An antibody domain approaching this site meets a mixed chemical surface. Acidic side chains sit close to hydrophobic ones, and arginines offer both a positive charge and a long hydrocarbon stem, so shape and charge have to be satisfied together. The target is a tail assembly chaperone from Alphaproteobacteria, possibly a single domain of it, and the binder is a nanobody. All structures and binding outcomes here come from computation, and none from experiment.

The target sequence: MTKEQVTQVATDEFDLTELDAADEDVMVVKRNDGTETGWKWTFAGPGHPKTIEQSNRLARERLRREKEQEQAQVNGKKWKAPDETPNEVLERNVRLVVERLLGWSPIKMNGQDHPFSPENAKALLTDRRKGTLLIQSLEFLGDDAAFTQRSENS

The starting nanobody: QVQLQESGGGLVQAGGSLRLSCAASGNIFKLYIMGWYRQAPGKERELVASIKSLGDTKYADSVKGRFTISRDNAKNTVYLQMNSLKPEDTAVYYCAARNVANLGRRRSDGDAADYWGQGTQVTVSS

The two are predicted to dock like this:
Amino acid sequence: MTKEQVTQVATDEFDLTELDAADEDVMVVKRNDGTETGWKWTFAGPGHPKTIEQSNRLARERLRREKEQEQAQVNGKKWKAPDETPNEVLERNVRLVVERLLGWSPIKMNGQDHPFSPENAKALLTDRRKGTLLIQSLEFLGDDAAFTQRSENS
Amino acid sequence: QVQLQESGGGLVQAGGSLRLSCAASGNIFKLYIMGWYRQAPGKERELVASIKSLGDTKYADSVKGRFTISRDNAKNTVYLQMNSLKPEDTAVYYCAARNVANLGRRRSDGDAADYWGQGTQVTVSS
Repeated sequence: MTKEQVTQVATDEFDLTELDAADEDVMVVKRNDGTETGWKWTFAGPGHPKTIEQSNRLARERLRREKEQEQAQVNGKKWKAPDETPNEVLERNVRLVVERLLGWSPIKMNGQDHPFSPENAKALLTDRRKGTLLIQSLEFLGDDAAFTQRSENS
Repeated sequence: QVQLQESGGGLVQAGGSLRLSCAASGNIFKLYIMGWYRQAPGKERELVASIKSLGDTKYADSVKGRFTISRDNAKNTVYLQMNSLKPEDTAVYYCAARNVANLGRRRSDGDAADYWGQGTQVTVSS
């Protein structure tokens, strides 16, 4: 252990739950012109149970598609990914965001408090008149991963 | 399908400037996160700069303060202004695009971006 690590352990204030991955990331919502609104959305970070659950679901879906592709090749057929309608793409992307969305700071809609709930979030993210909410949420959750080198396979 | 075409590369003396452009086909350019990558001989391709749909930018530490990425959604074009160029900036520069609607879906080839340009050579002489 380094001297810094020994110092941290020796403070008598170490609690084993400090090792827990209660990881959260905060997004500041932006207007269409890119300026910040002050409205904050809290997302589950990489170590959060909701993020792990989402990752596991996506991995299972990927494996199922890989099995379908293998079965088509064995049968001498070309594998074709399922077509999605625009609404199906929307619903899939809204689900990705809502699954990791833990809450938002106080906000009003039509002069009334608009508290966080998964249903209120789904409604806002599905509303095409507020399309920038979904786009910036997807960009936030995919931050830099879309343009960083994936591990050694590219 | 989106096609990306880079331009503006070339030979320049150290301390000089170049402006790269990347023209994208398609009517939905603003739905893409745009980026510039570079690859020097014998090195891995690295992110140089990226820009999100609402204008947020990110830069590699090696270029911060010297390079500026920008986008013009009306022209479907992304730019990389490269100032104070150094010999170590010599590389092939690639434009890249990632459709945000594909976030969360694993691509079969594991790409960091959905589309890549052919690349443009930048050579900085000492």

We number residues sequentially along each chain, without an antibody numbering scheme. Each step is compared with the parent sequence, the best design up to that point.

## Step 1: I33Y

With I33Y, in CDR1, the nanobody is predicted to bind more weakly. The parent's Ile33 rests against the target's Glu139 and Phe147, whereas the tyrosine variant cannot be placed reliably on the target. A large ring may simply be too much for this space.

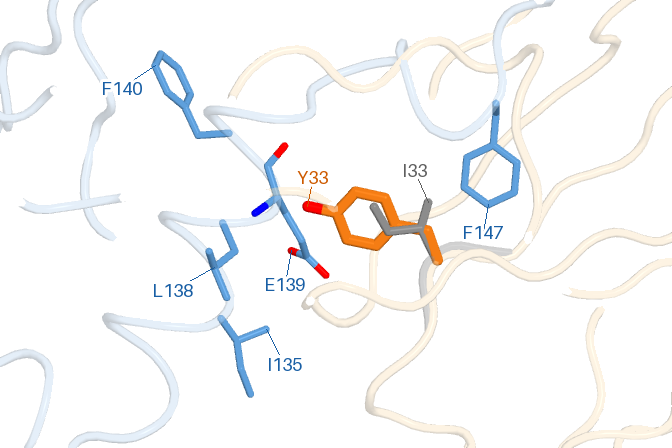
I33Y laid onto the parent's pose near target Glu139 and Phe147, with the old side chain gray, the new one orange and target residues blue. Throughout, dashed lines are the polar contacts of just the one model drawn; the text goes by what most predictions agree on, which may be fewer bonds.

## Step 2: R105H

R105H, in CDR3, scores below the parent. The binder's Arg105 has a mixed environment: it forms a salt bridge with target Glu84 and lies along Arg92, but its charge is close to those of Arg65 and Arg92. Histidine gives no trustworthy complex. It should ease the repulsion, but perhaps replaces neither the salt bridge nor the aliphatic contact.

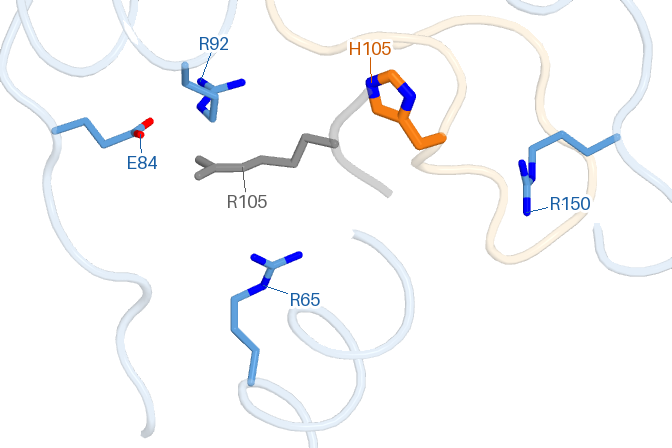
R105H overlaid on the parent's pose, with target Arg65, Glu84 and Arg92.

## Step 3: I33N

Predicted affinity falls with I33N. Asparagine is close to isoleucine in size, yet the binding arrangement again becomes uncertain. This suggests that the contact with target Glu139 and Phe147 depends on nonpolar character as well as bulk.

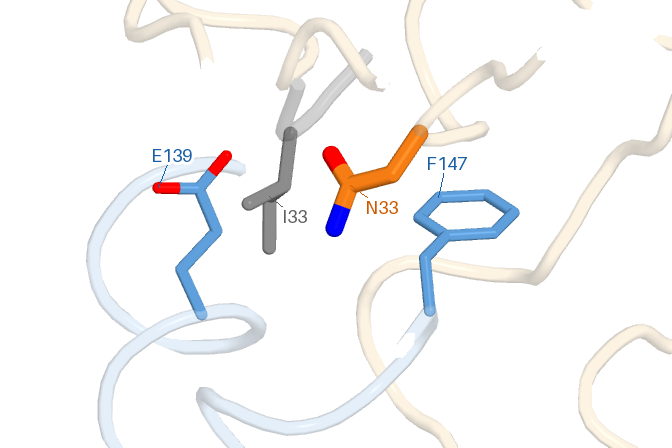
I33N beside target Glu139 and Phe147.

## Step 4: L103H

The CDR3 mutation L103H is predicted to bind worse. The binder's Leu103 lies against target Leu138 and Gly142, and with histidine no dependable placement emerges. A polar ring is plausibly a poor partner for a leucine and the exposed backbone at a glycine.

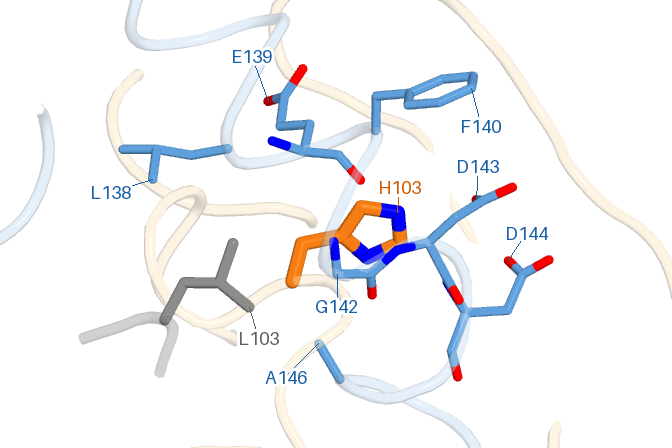
L103H superimposed on the parent's pose, near target Leu138, Gly142 and Asp143.

## Step 5: K52H

K52H, in CDR2, also lowers predicted affinity. The binder's Lys52 runs along target Glu139 and makes a salt bridge with Asp143. Histidine is shorter and mostly neutral, so it probably cannot serve this acidic patch, although its modelled complex is too uncertain to show that directly.

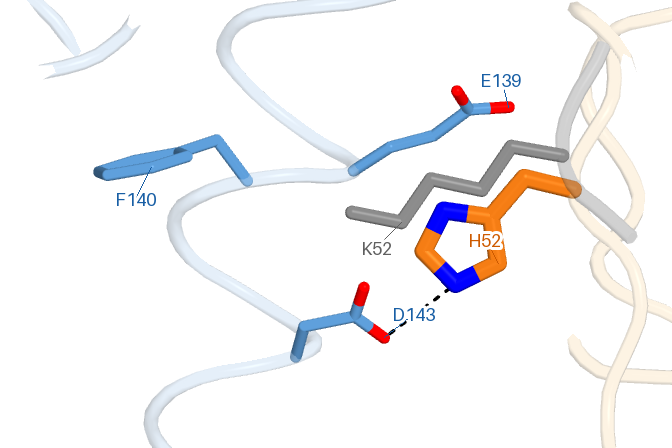
K52H with target Glu139, Phe140 and Asp143.

## Step 6: A101L

With A101L, in CDR3, the nanobody is predicted to bind far more tightly. Ala101 offers only a backbone hydrogen bond to target Asn93. Leucine keeps that bond, adds a backbone bond to Arg92, and settles against Val89 and Asn93. Nearby, the binder's Val100 gains contact with target Ile135, while its Leu103 loses contact with Leu138.

The likely explanation is that leucine fills space alanine leaves empty and helps seat the loop against the helix. A101L joins the parent sequence.

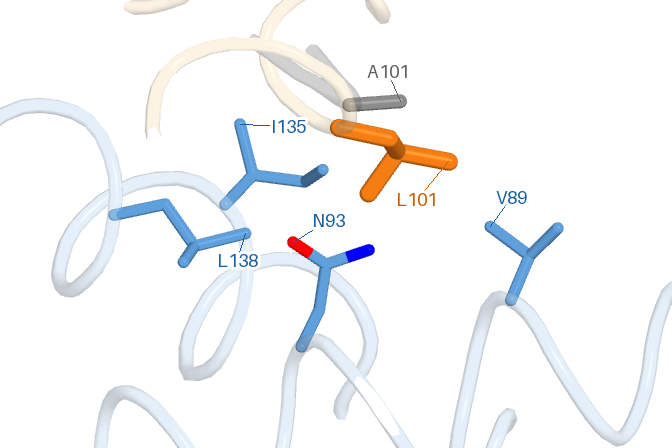
A101L among target Val89, Asn93, Ile135 and Leu138.

## Step 7: R106L

R106L, in CDR3, leaves predicted affinity about the same. The binder's Arg106 leans on target Arg62 despite their like charges. Leucine keeps the contact without the repulsion, and the binder's Leu103 regains target Leu138. These changes look favorable, so the contacts do not explain the flat result. The parent keeps Arg106.

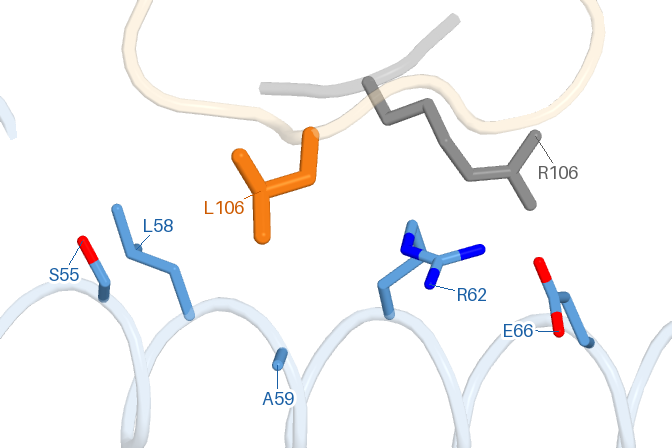
R106L near target Leu58, Arg62 and Glu66.

## Step 8: L54I and L103E

Together, L54I in CDR2 and L103E in CDR3 score below the parent. The binder's Leu54 touches target Lys30, Asn32 and Gln136, and isoleucine gives up Asn32. Leu103 only grazes Leu138 and Glu139 in this parent, and glutamate finds no lasting partner. The nanobody also moves on the target. An added acid near Glu139 could be unfavorable, but we cannot separate the two mutations.

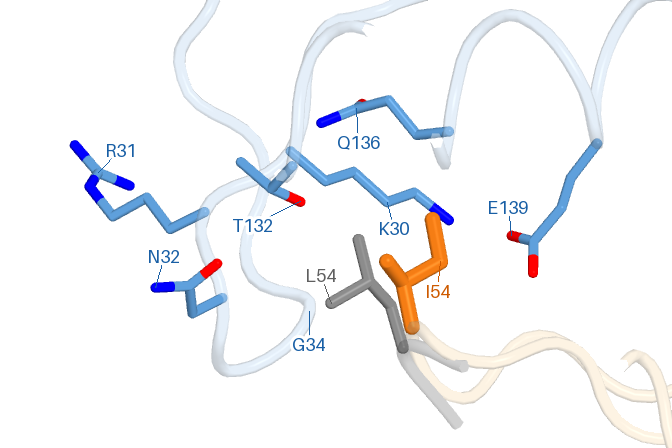
L54I with target Lys30, Asn32 and Gln136.

## Step 9: L54N and L101T

The pair L54N and L101T is predicted to bind far worse. Both replace a leucine with something more polar, one at target Lys30, Asn32 and Gln136, the other at Val89 and Asn93, and the variant has no reliable bound arrangement. Losing nonpolar surface in CDR2 and CDR3 at once is a reasonable explanation, though each mutation's share is unknown.

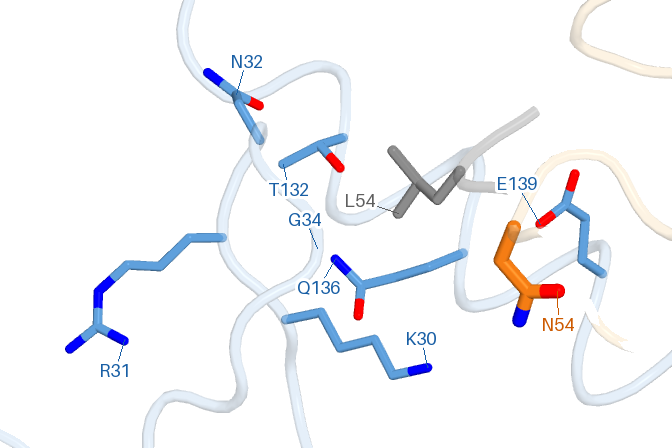
L54N near target Lys30, Asn32 and Gln136.

## Step 10: R105L

Predicted affinity rises with R105L. Leucine gives up the salt bridge to target Glu84, but stays against Arg92 and brings no positive charge toward Arg65 or Arg92. The nanobody resettles, and its Leu101 loses the packing contact with target Asn93.

Histidine also removes most of the charge and scores below its own parent, so neutrality alone seems insufficient. We can infer that an aliphatic side chain suits the surface of Arg92. The parent sequence now carries A101L and R105L.

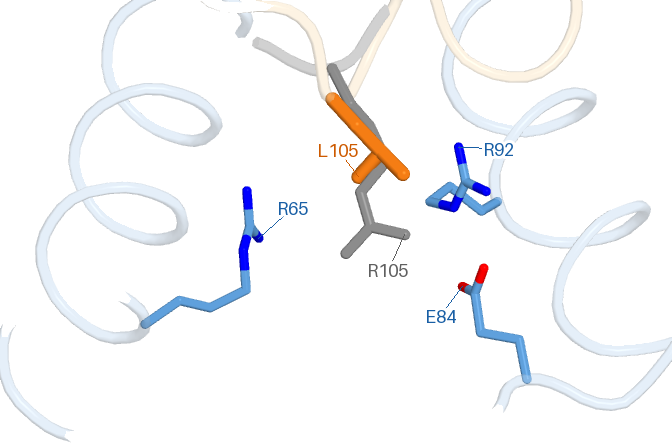
R105L with target Arg65, Glu84 and Arg92.

## Step 11: L54V and L105V

Combining L54V with L105V gives a design that scores far below the parent. The binder's Val54 retains target Lys30 but loses Asn32 and Gln136. Val105 still touches Arg92, and the complex adjusts its orientation. Both side chains remain hydrophobic, so shorter reach or branching near the backbone may be the problem, at either position or both.

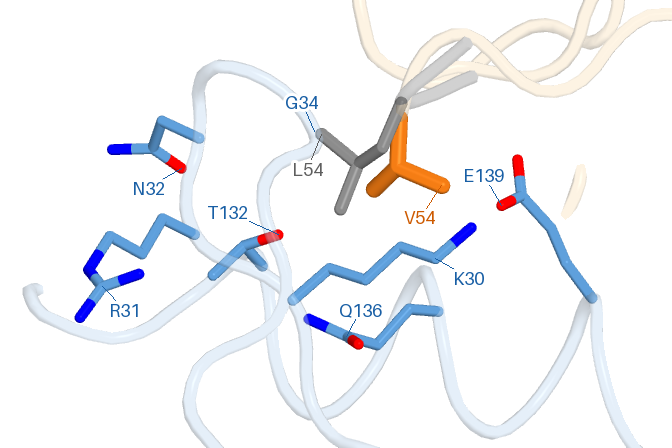
L54V beside target Lys30, Asn32 and Gln136.

## Step 12: A112D

A112D, in CDR3, makes no appreciable difference to predicted binding. Although Ala112 touches target Phe147 in the starting design, it has no persistent partner in the present parent, and neither does aspartate. The position seems to lie outside the working interface, and the mutation is not kept.

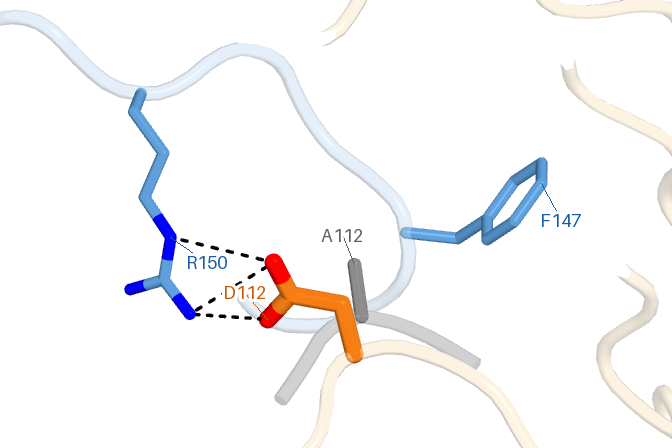
A112D with target Phe147 and Arg150.

## Step 13: V100H

V100H, in CDR3, scores about level with the parent. The binder's Val100 contacts target Ile135, Leu138 and Glu139, while histidine touches only Leu138 and Glu139. The nanobody adopts a different pose, however, so the tie need not mean that the two side chains do the same job. Valine stays.

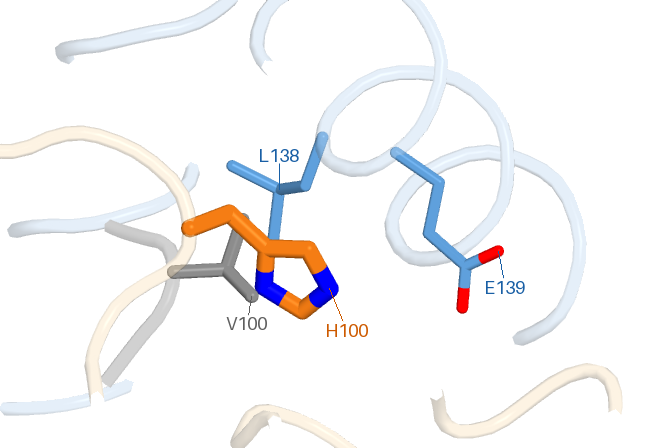
V100H near target Leu138 and Glu139, with the parent laid onto the variant's pose.

## Step 14: I33H

The I33H variant is predicted to bind more weakly. In this parent, Ile33 rests on target Glu139, and histidine holds no consistent contact. The binder's Leu103 picks up target Gly142, apparently without compensating. As with tyrosine and asparagine, polarity or ring shape may be unsuitable here.

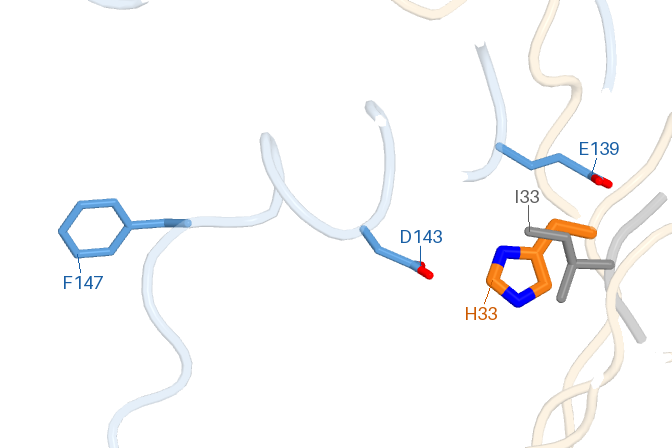
I33H with target Glu139, Asp143 and Phe147.

## Step 15: L105N

With L105N, predicted affinity falls. The binder's Leu105 lies against target Arg92, whereas asparagine only brushes Arg65 and Arg92, and the nanobody shifts. Both residues are neutral and similar in size, which supports the idea that leucine's nonpolar surface matters.

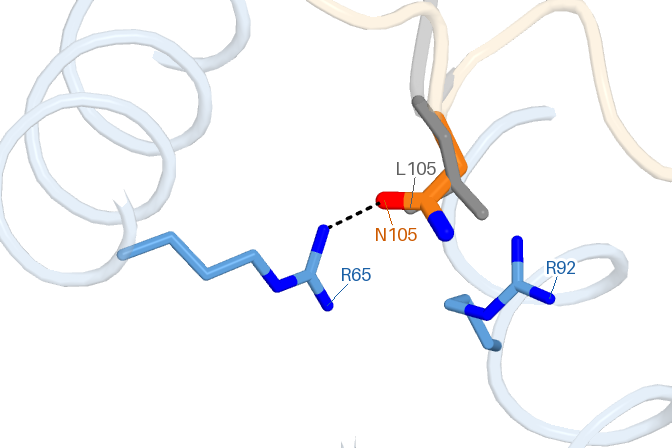
L105N beside target Arg65 and Arg92.

## Step 16: I33L

I33L scores below the parent. Leucine trades the contact with target Glu139 for one with Phe147, the binder repositions, and its Leu103 gains target Gly142. Since leucine and isoleucine are isomers, shape is the probable issue. Isoleucine branches at the beta carbon, which may keep its bulk where Glu139 can meet it.

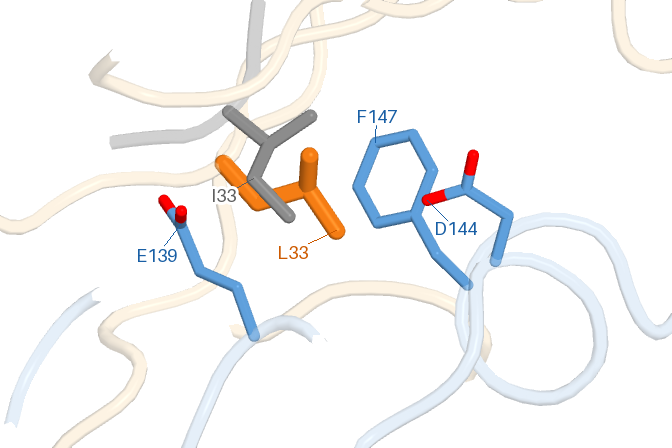
I33L with target Glu139, Asp144 and Phe147.

## Step 17: I33V and S108P

With I33V and the CDR3 mutation S108P, the nanobody is predicted to bind better. Val33, also beta-branched, preserves the contact with target Glu139. Ser108 has no stable partner, but proline lies against target Arg62. As the complex readjusts, the binder's Leu103 gains target Leu141 and Gly142.

Proline might stiffen the loop as well as add contact, but neither mutation is tested alone, so the credit belongs to the pair. Both enter the parent sequence.

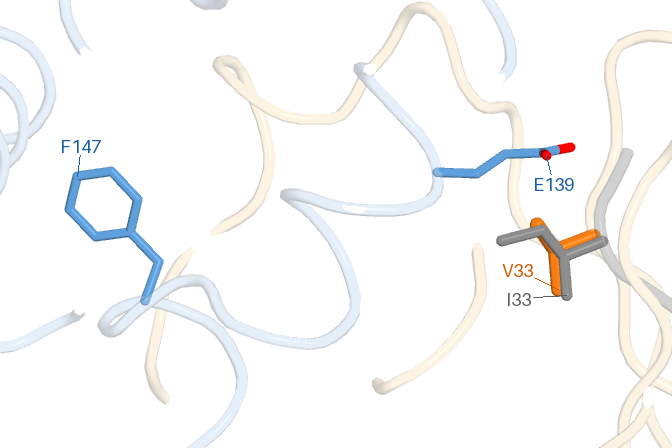
I33V near target Glu139 and Phe147.

## Step 18: S53F

S53F, in CDR2, is predicted to bind far more weakly. The binder's Ser53 hydrogen-bonds to target Glu139 through both backbone and side chain. Phenylalanine keeps the backbone bond and reaches Thr132 and Ile135, but has no hydroxyl.

The nanobody moves as well. Its Leu54 gains target Lys30, its Leu103 exchanges Leu141 for Leu96, and its Arg107 no longer rests on Arg62. The new hydrophobic contacts apparently cannot repay the lost hydrogen bond and the displacement.

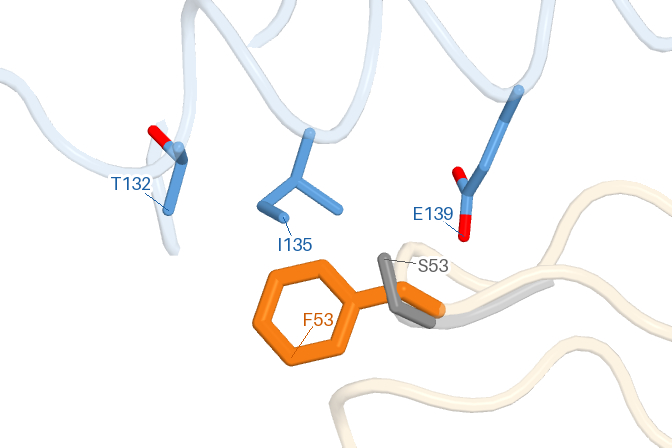
S53F among target Thr132, Ile135 and Glu139.

## What this target asks of a binder

The best design overall comes from step 17 and carries I33V, A101L, R105L and S108P. It scores far above the starting nanobody, and its interface is predicted with confidence.

Its sequence: QVQLQESGGGLVQAGGSLRLSCAASGNIFKLYVMGWYRQAPGKERELVASIKSLGDTKYADSVKGRFTISRDNAKNTVYLQMNSLKPEDTAVYYCAARNVLNLGLRRPDGDAADYWGQGTQVTVSS

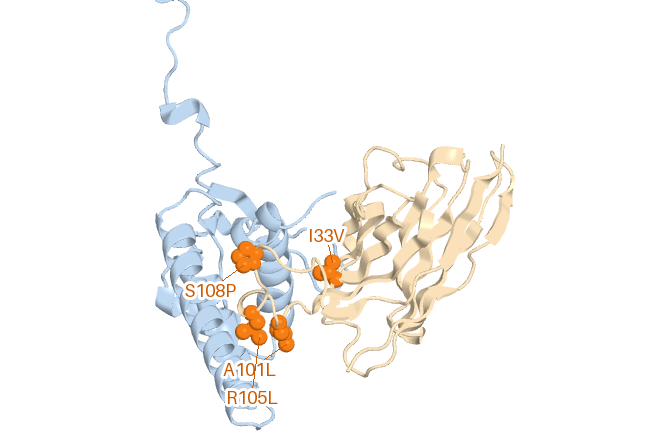
The final complex, with the target pale blue, the binder pale orange and the side chains that differ from the start as orange spheres.

Around target Glu139, the predictions favor precise, compact chemistry. The binder's Ser53 supplies hydrogen bonds, Lys52 reaches past it to pair with Asp143, and position 33 does best with a beta-branched aliphatic residue, isoleucine or valine. Alongside, the binder's Leu31 covers target Ile135, Leu54 meets Asn32 and Gln136, and Asp56 pairs with Lys30. Every change to Leu54 scores lower, though always with a second mutation present.

In CDR3, the predictions favor leucines: at 101 against target Val89, with backbone bonds to Arg92 and Asn93; at 103 against Leu138, Leu141 and Gly142; and at 105 along Arg92. The binder's Val100 spans target Ile135, Leu138 and Glu139, Pro108 rests on Arg62, and Arg107 pairs with Glu66 despite lying against Arg62. Positions 106 and 112 tolerate the substitutions tried.

The predictions argue against rings, asparagine or leucine at binder position 33, histidine at 52, a bulky aromatic at 53, and polar replacements for the CDR3 leucines. They favor aliphatic side chains of the right shape, with the polar links to the target's acidic patch left intact.